User: A phenylalanine offers its aromatic ring from a strand of EGO2, a Saccharomyces cerevisiae protein. That protein is the target, and the binder is a nanobody.

Target sequence: MEAEKQSDIKGTIAFDTHGNVIESTGVGSQRIEDIGDLSKVTLDAEGFAQVQGDSLLVHLYKRNDITLAVYTSAQ

Starting nanobody: DVQLVESGGGLVQAGGSLRLSCAASGFTLSTGINYWGRQAPGKGREWVSDIRGPGGTTYYASSVKGRFTISRDNAKNTLYLQMNNLKPEDTALYYCVKVDLLDSGSIFEVWGQGTQVTVSS

A model of the two together, with the target as the first chain:
């Protein structure tokens, strides 16, 4: 969208318990299909998890039945 | 009024140590995800380490694990990165980022301008 978009956060998705997208940015808008798999990830007691993908690391945070997925570069 | 400001960068010899600070204004560091990223000359940005939620669970990239320690002082509203046994490949602009969810479910994202770390051999 913007010419100076931050490359360190590649994208984000916020979605509800039914998989509806509340907000998405960057590569998150192209990865909506990940929601099915991301919704199955076991979260810790505070609602966090981290999922390593091929080219991306996904940081998960759930609060008030909304899940945030933050996509950053994989290690 | 909402910002992150990094400090503590500089020139250091290989094997040396530096401690970076990231001062937050306009929000707290006790929720969501608080992380350090870096960008080496001519390279893309990469995630380095983060500290999450009230419990303060930490995660590290494999390239820095055992050498870097992230920490947080909620009373000072400041995030830290202790960097030990520095290597020339650690040379980068280091920046902090805050990502959280608002009560509305909207994404809250703030990032700093960065502080330069240069490791000479």
């Amino acid at each position: 969208m913007e010419a100076e978009k931050q490359s360190d956060i590649k994208g984000t998705i916020a979605f509800d318990t039914h998989g509806n997208v509340i907000e998405s940015t960057g590569v998150g808008s192209q990865r909506i299909e990940d929601i099915g798999d991301l919704s199955k990830v076991t979260l810790d007691a505070e609602g966090f998890a981290q999922v390593q993908g091929d080219s991306l690391l996904v940081h998960l945070y759930k609060r008030n039945d909304i899940t945030l997925a933050v996509y950053t570069s994989a290690q | 009024d909402v910002q992150l400001v990094e400090s503590g960068g500089g020139l250091v010899q290989a094997g040396g140590s530096l401690r970076l600070s990231c001062a937050a204004s306009g929000f707290t560091l006790s929720t969501g995800i608080n992380y350090w990223g870096r960008q080496a000359p001519g390279k893309g940005r990469e995630w380095v380490s983060d500290i999450r939620g009230p419990g303060g669970t930490t995660y590290y990239a494999s390239s820095v694990k055992g050498r870097f320690t992230i920490s947080r002082d909620n009373a000072k509203n400041t995030l830290y990165l202790q960097m030990n046994n520095l290597k020339p490949e650690d040379t980068a602009l280091y920046y902090c980022v805050k990502v959280d969810l608002l009560d509305s479910g909207s994404i809250f994202e703030v990032w700093g301008q960065g502080t330069q770390v240069t490791v000479s051999s």

How do they meet?

Reply: Every structure and binding effect here is inferred by computation, not measured. Numbering runs sequentially along each chain, without an antibody scheme.

That phenylalanine is the target's F48, touched by I33 in the binder's CDR1 loop and R52 in CDR2. In CDR3, L101 and I107 rest around target L68, while framework residues R45 and W47 reach target D8 and H59, respectively. The best design so far serves as the template for each variant.

User: Does R52L+G55S+D100Y improve or worsen binding?

Reply: It worsens predicted binding, so the template stays. Leucine cannot make the hydrogen bonds that R52 offers to target H59 and the A49 backbone. G55, also in CDR2, bonds through its backbone to target E46, while D100 in CDR3 only grazes the target. The variant has no reliable modelled pose, so its contacts cannot show which change is responsible.

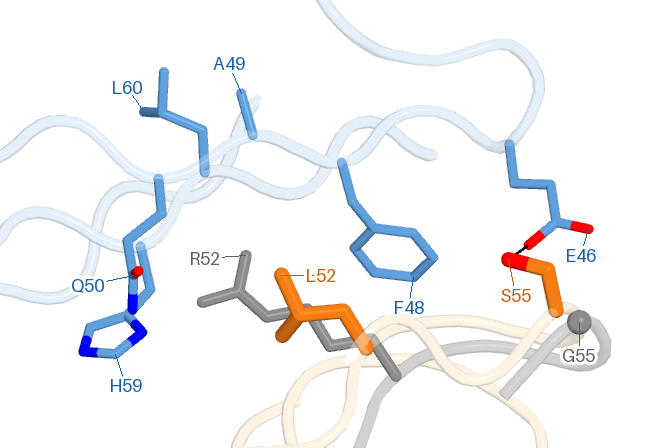
R52L and G55S near target E46, F48, A49 and H59, with old side chains gray, new ones orange and target residues blue. The close-ups each come from a single predicted structure, whose polar contacts are dashed; some don't hold up in repeat predictions, and the text doesn't count them.

User: Would Y35R+R52F+Y59S bind any differently from the template?

Reply: No, essentially no differently in the prediction, and it is not kept. In CDR1, Y35 hydrogen-bonds to target D8 and touches I9; arginine instead makes a salt bridge to D8 and bonds to H59 and T72. The binder's F52 lies against target F48 and H59 without the old hydrogen bonds, and S59 in CDR2 trades packing for a hydrogen bond to target Q50. Gains and losses may cancel.

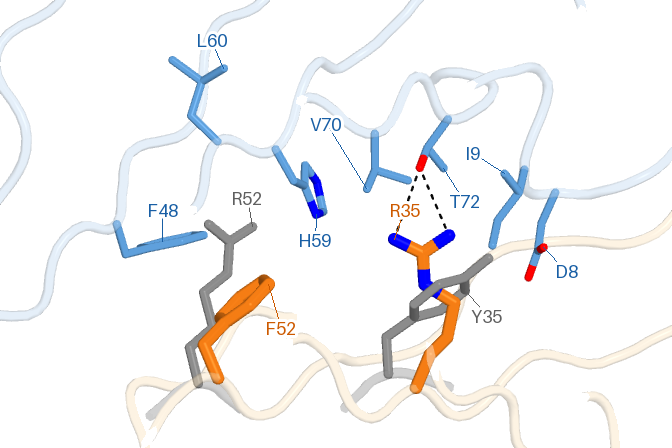
Y35R and R52F with target D8, F48, H59 and T72.

User: Does Y35V+R52L+Y59N disrupt association?

Reply: No, modelled association is about the same, and the template stands. V35 loses touch with target D8 and I9, L52 leans on target E46 and F48, and N59 only skims target F48 and Q50. New CDR1 contacts with target Y61 and R63 may compensate.

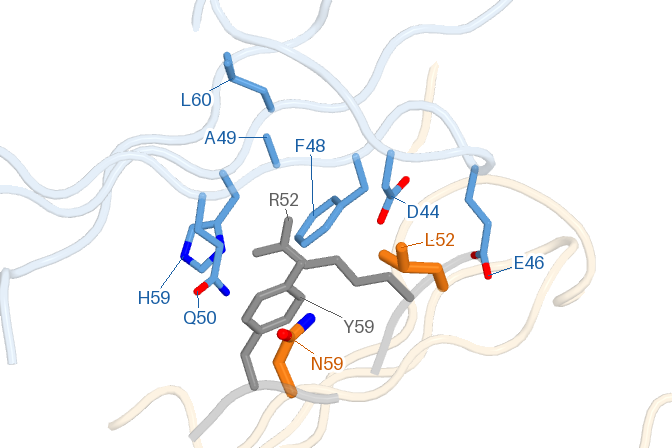
R52L and Y59N with target E46, F48 and Q50.

User: Assume G55S is introduced alone. Is binding predicted to drop?

Reply: No, it is predicted to stay level, so the template is unchanged. Serine keeps the backbone hydrogen bond to target E46 and adds its hydroxyl as a partner. The extra bond brings no clear benefit, perhaps because it only replaces bonds to water.

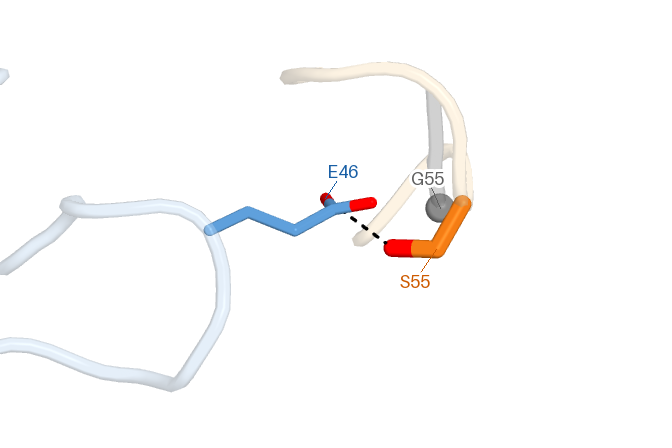
G55S beside target E46.

User: Can you tell me whether R52T+Y59N+E109T improves or worsens binding?

Reply: Neither; the prediction looks neutral, and nothing carries forward. T52 still touches target F48 but lacks arginine's hydrogen bonds, and N59 stays against target Q50. Shortening E109 in CDR3 removes its contact with target I9. CDR1 again picks up target Y61, and the hydrogen bonds of R52 look dispensable.

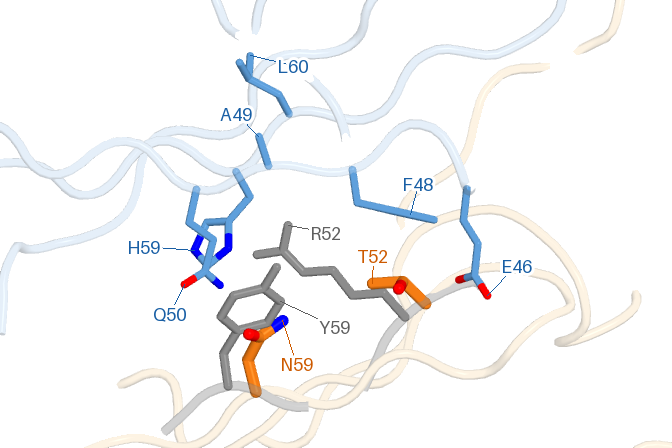
R52T and Y59N with target F48, A49, Q50 and H59.

User: Would G32I+P54K+S106K make the nanobody bind differently?

Reply: No, computed binding is much the same, so the template remains. All three original residues lie at the fringe of the interface. I32 in CDR1 finds no lasting partner, and K106 in CDR3 only brushes target E23. K54 in CDR2 bonds to target E46 through its backbone. Neither lysine forms a salt bridge, despite the nearby acids.

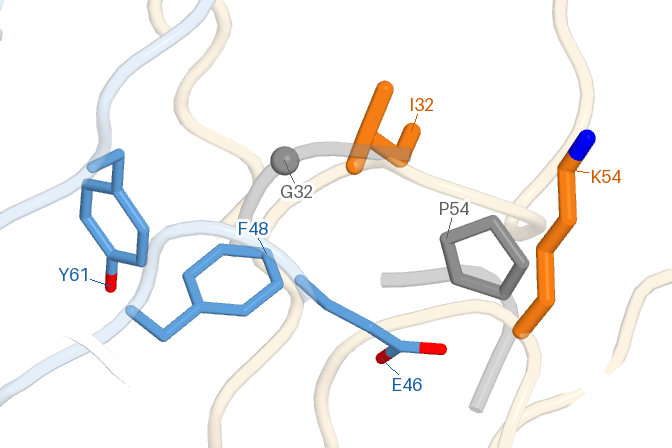
P54K and G32I with target E46, F48 and Y61.

User: Does I107S disrupt association?

Reply: Yes, predicted association weakens, and the change is dropped. The binder's I107 nestles against target A14, E23 and L68, with its backbone hydrogen-bonded to E23. No dependable pose emerges for serine, but a small polar side chain probably cannot cover this largely nonpolar patch.

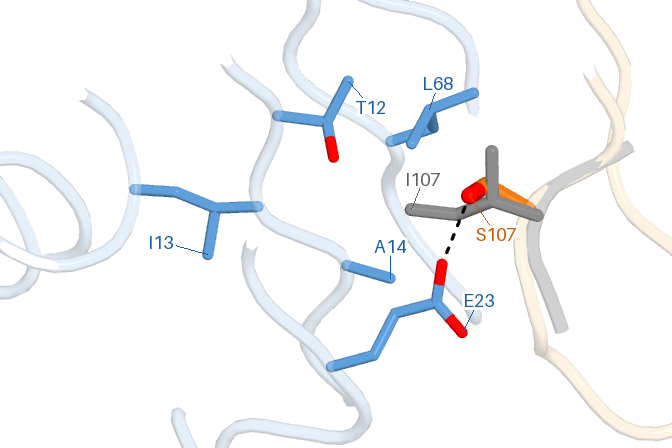
I107S with target A14, E23 and L68.

User: Suppose Y35N+Y59T+I107W is introduced. Is binding predicted to drop?

Reply: Yes, it is probably weaker in the prediction, and the template is retained. The variant's placement is uncertain, so the fate of the old contacts with target D8, Q50 and the A14 patch is unknown. Tryptophan may be too bulky where isoleucine fits, though the other changes could also contribute.

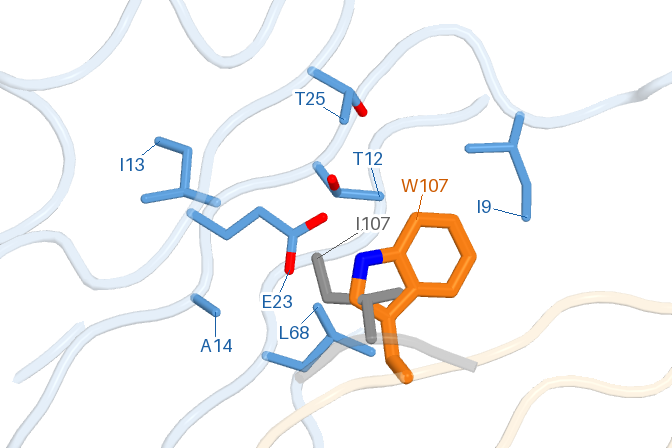
I107W with target T12, A14, E23 and L68.

User: Does V99E+D100W+L101M improve or worsen binding?

Reply: Neither; these CDR3 changes are predicted to be neutral and are left behind. E99 reaches target I9 and V70, which valine only grazes, while W100 stays as peripheral as aspartate. M101 preserves leucine's backbone bond to target R63 and its packing against I66 and L68, suggesting that another nonpolar side chain can serve there.

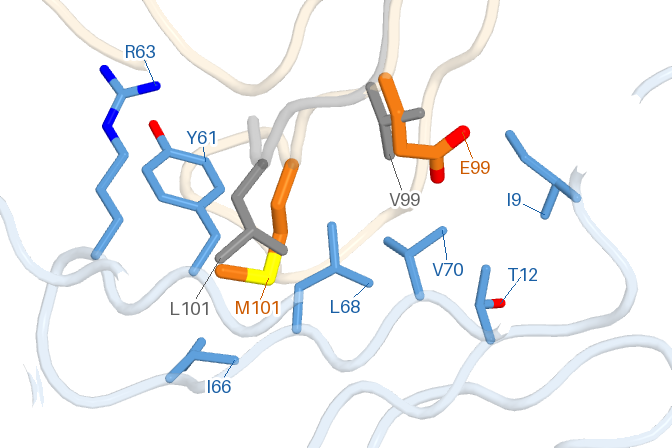
L101M and V99E with target I9, R63, I66, L68 and V70.

User: Would G53S leave the nanobody binding any differently?

Reply: Yes, far more strongly by prediction, and this variant becomes the template. The local contacts do not explain it: glycine and serine at this CDR2 position both merely skim target E46 and F48.

Elsewhere, the binder's T31 gains contact with target R63, and its G32 and I33 engage target Y61. Its D103 loses a salt bridge to target R63, and W47 loses some packing. Serine is less flexible than glycine and may steady a useful loop shape. Similar CDR1 contacts appear in neutral variants, so they are unlikely to be the whole explanation.

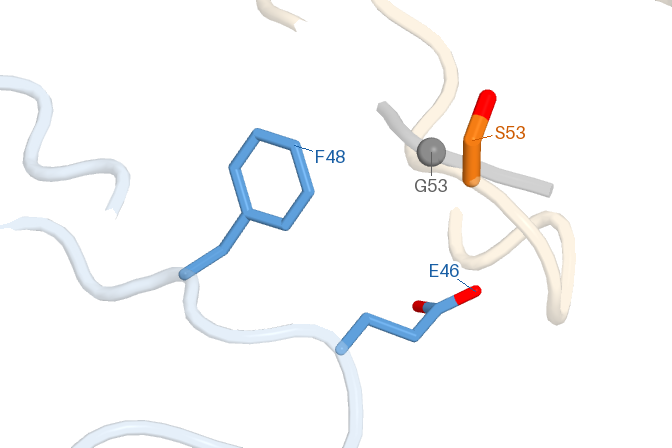
G53S near target E46 and F48.

User: Does R52G+G55S+S104D disrupt association?

Reply: No, association is predicted to strengthen, and all three changes join G53S in the template. Glycine gives up the packing of R52 against target F48 and the salt bridge it now makes to D44. S55 adds its hydroxyl bond to target E46, while D104 in CDR3, like serine, hardly meets target I22.

The binder's I33 gains target H59, and its W47 gains Q50 and L57. Removing a long side chain may let these residues settle onto the strands, but no change can take sole credit.

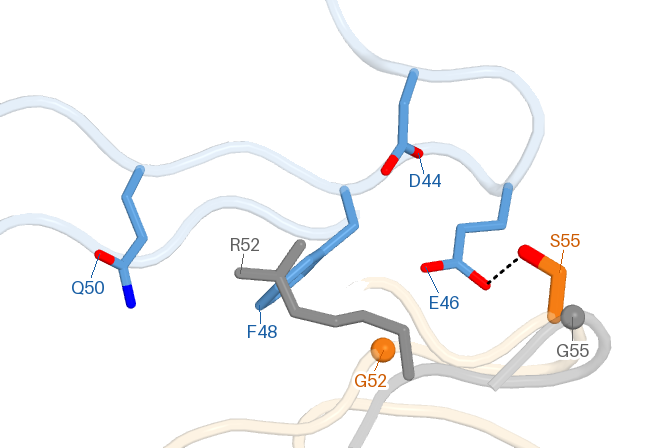
R52G and G55S with target D44, E46 and F48.

User: With Y35N+G52Y+D100V, is binding predicted to drop?

Reply: Yes, it is predicted to drop sharply, so the template holds. N35 loses the hydrogen bond and packing at target D8. In this template D100 forms a salt bridge with target R63, which valine cannot make. Y52 lies against target F48, while the binder's I33 loses F48 and H59, and its G32 loses the bond to Y61. These losses plausibly add up, though their shares cannot be separated.

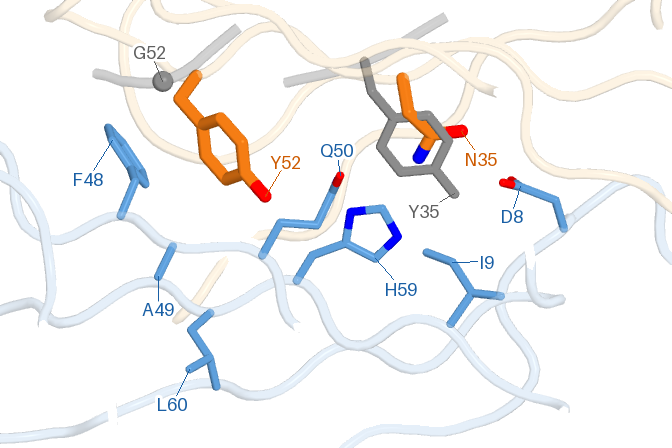
G52Y and Y35N with target D8, I9, F48 and H59.

User: Does G52F+V99I+D104S improve or worsen binding?

Reply: Neither; computed binding stays level, and the variant is not adopted. F52 meets target F48 and Y61, as the binder's I33 loses F48, H59 and V70. I99 keeps target V70 and exchanges L68 for I9, while S104 remains marginal. The new ring seems to substitute for existing packing.

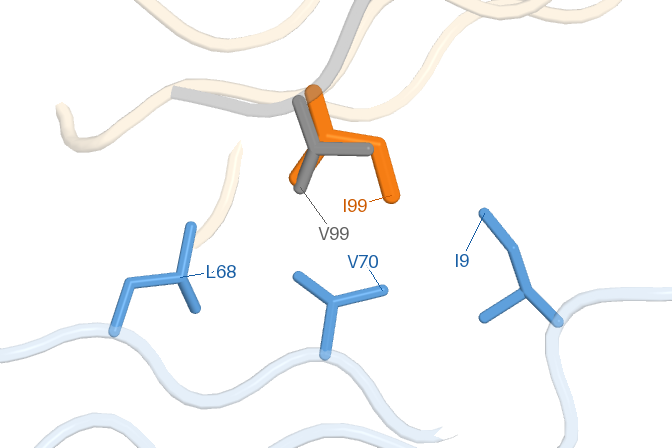
V99I with target I9, L68 and V70.

User: Would I33L+L102R+D103P bind any differently?

Reply: Yes, slightly more strongly in the prediction, making it the new template. L33 keeps isoleucine's contacts with target F48, H59 and V70, but not Y61. CDR3 positions 102 and 103 have no persistent target contact before or after. Proline might stiffen the loop, but the contacts do not account for the small gain.

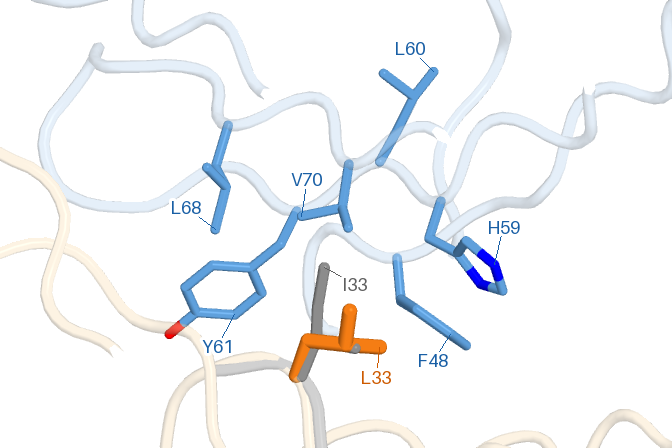
I33L with target F48, H59, Y61 and V70.

User: Which design is best overall?

Reply: It is this template, carrying I33L+R52G+G53S+G55S+L102R+D103P+S104D. Its predicted binding is far better than the starting nanobody's, with moderate confidence in the modelled interface.

Final sequence: DVQLVESGGGLVQAGGSLRLSCAASGFTLSTGLNYWGRQAPGKGREWVSDIGSPSGTTYYASSVKGRFTISRDNAKNTLYLQMNNLKPEDTALYYCVKVDLRPDGSIFEVWGQGTQVTVSS

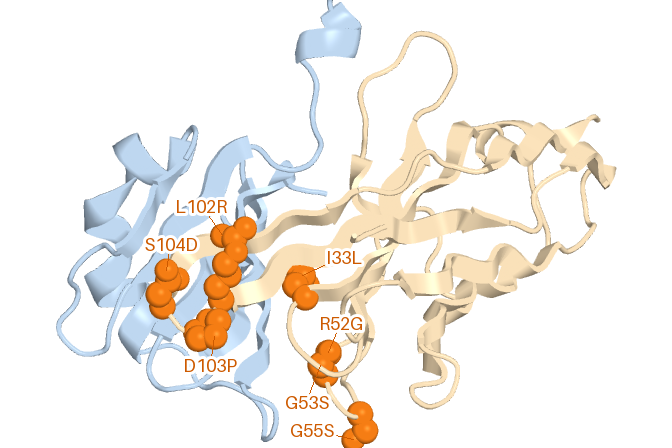
The final complex, with the target pale blue, the binder pale orange and side chains that differ from the start as orange spheres.

User: What does this target want from a binder?

Reply: The predictions favor medium-sized nonpolar side chains over its strands: binder L33 on target F48, H59 and V70, L101 on I66 and L68, and I107 on A14 and L68. The framework's aromatic W47 covers target L57 and H59. Polar partners surround this packing, with binder Y35 bonding to target D8, D50 to Q50 and H59, S55 to E46, and acidic D100 pairing with R63.

In CDR2, they favor serine at 53, the only change to give a large gain alone. Position 52 needs no large side chain, and glycine there belongs to an improving combination.

They argue against serine at binder position 107, tentatively against tryptophan there, and strongly against removing Y35 and D100 together while putting tyrosine at 52. An added hydrogen bond, or a lysine placed near an acid, does not by itself promise stronger predicted binding.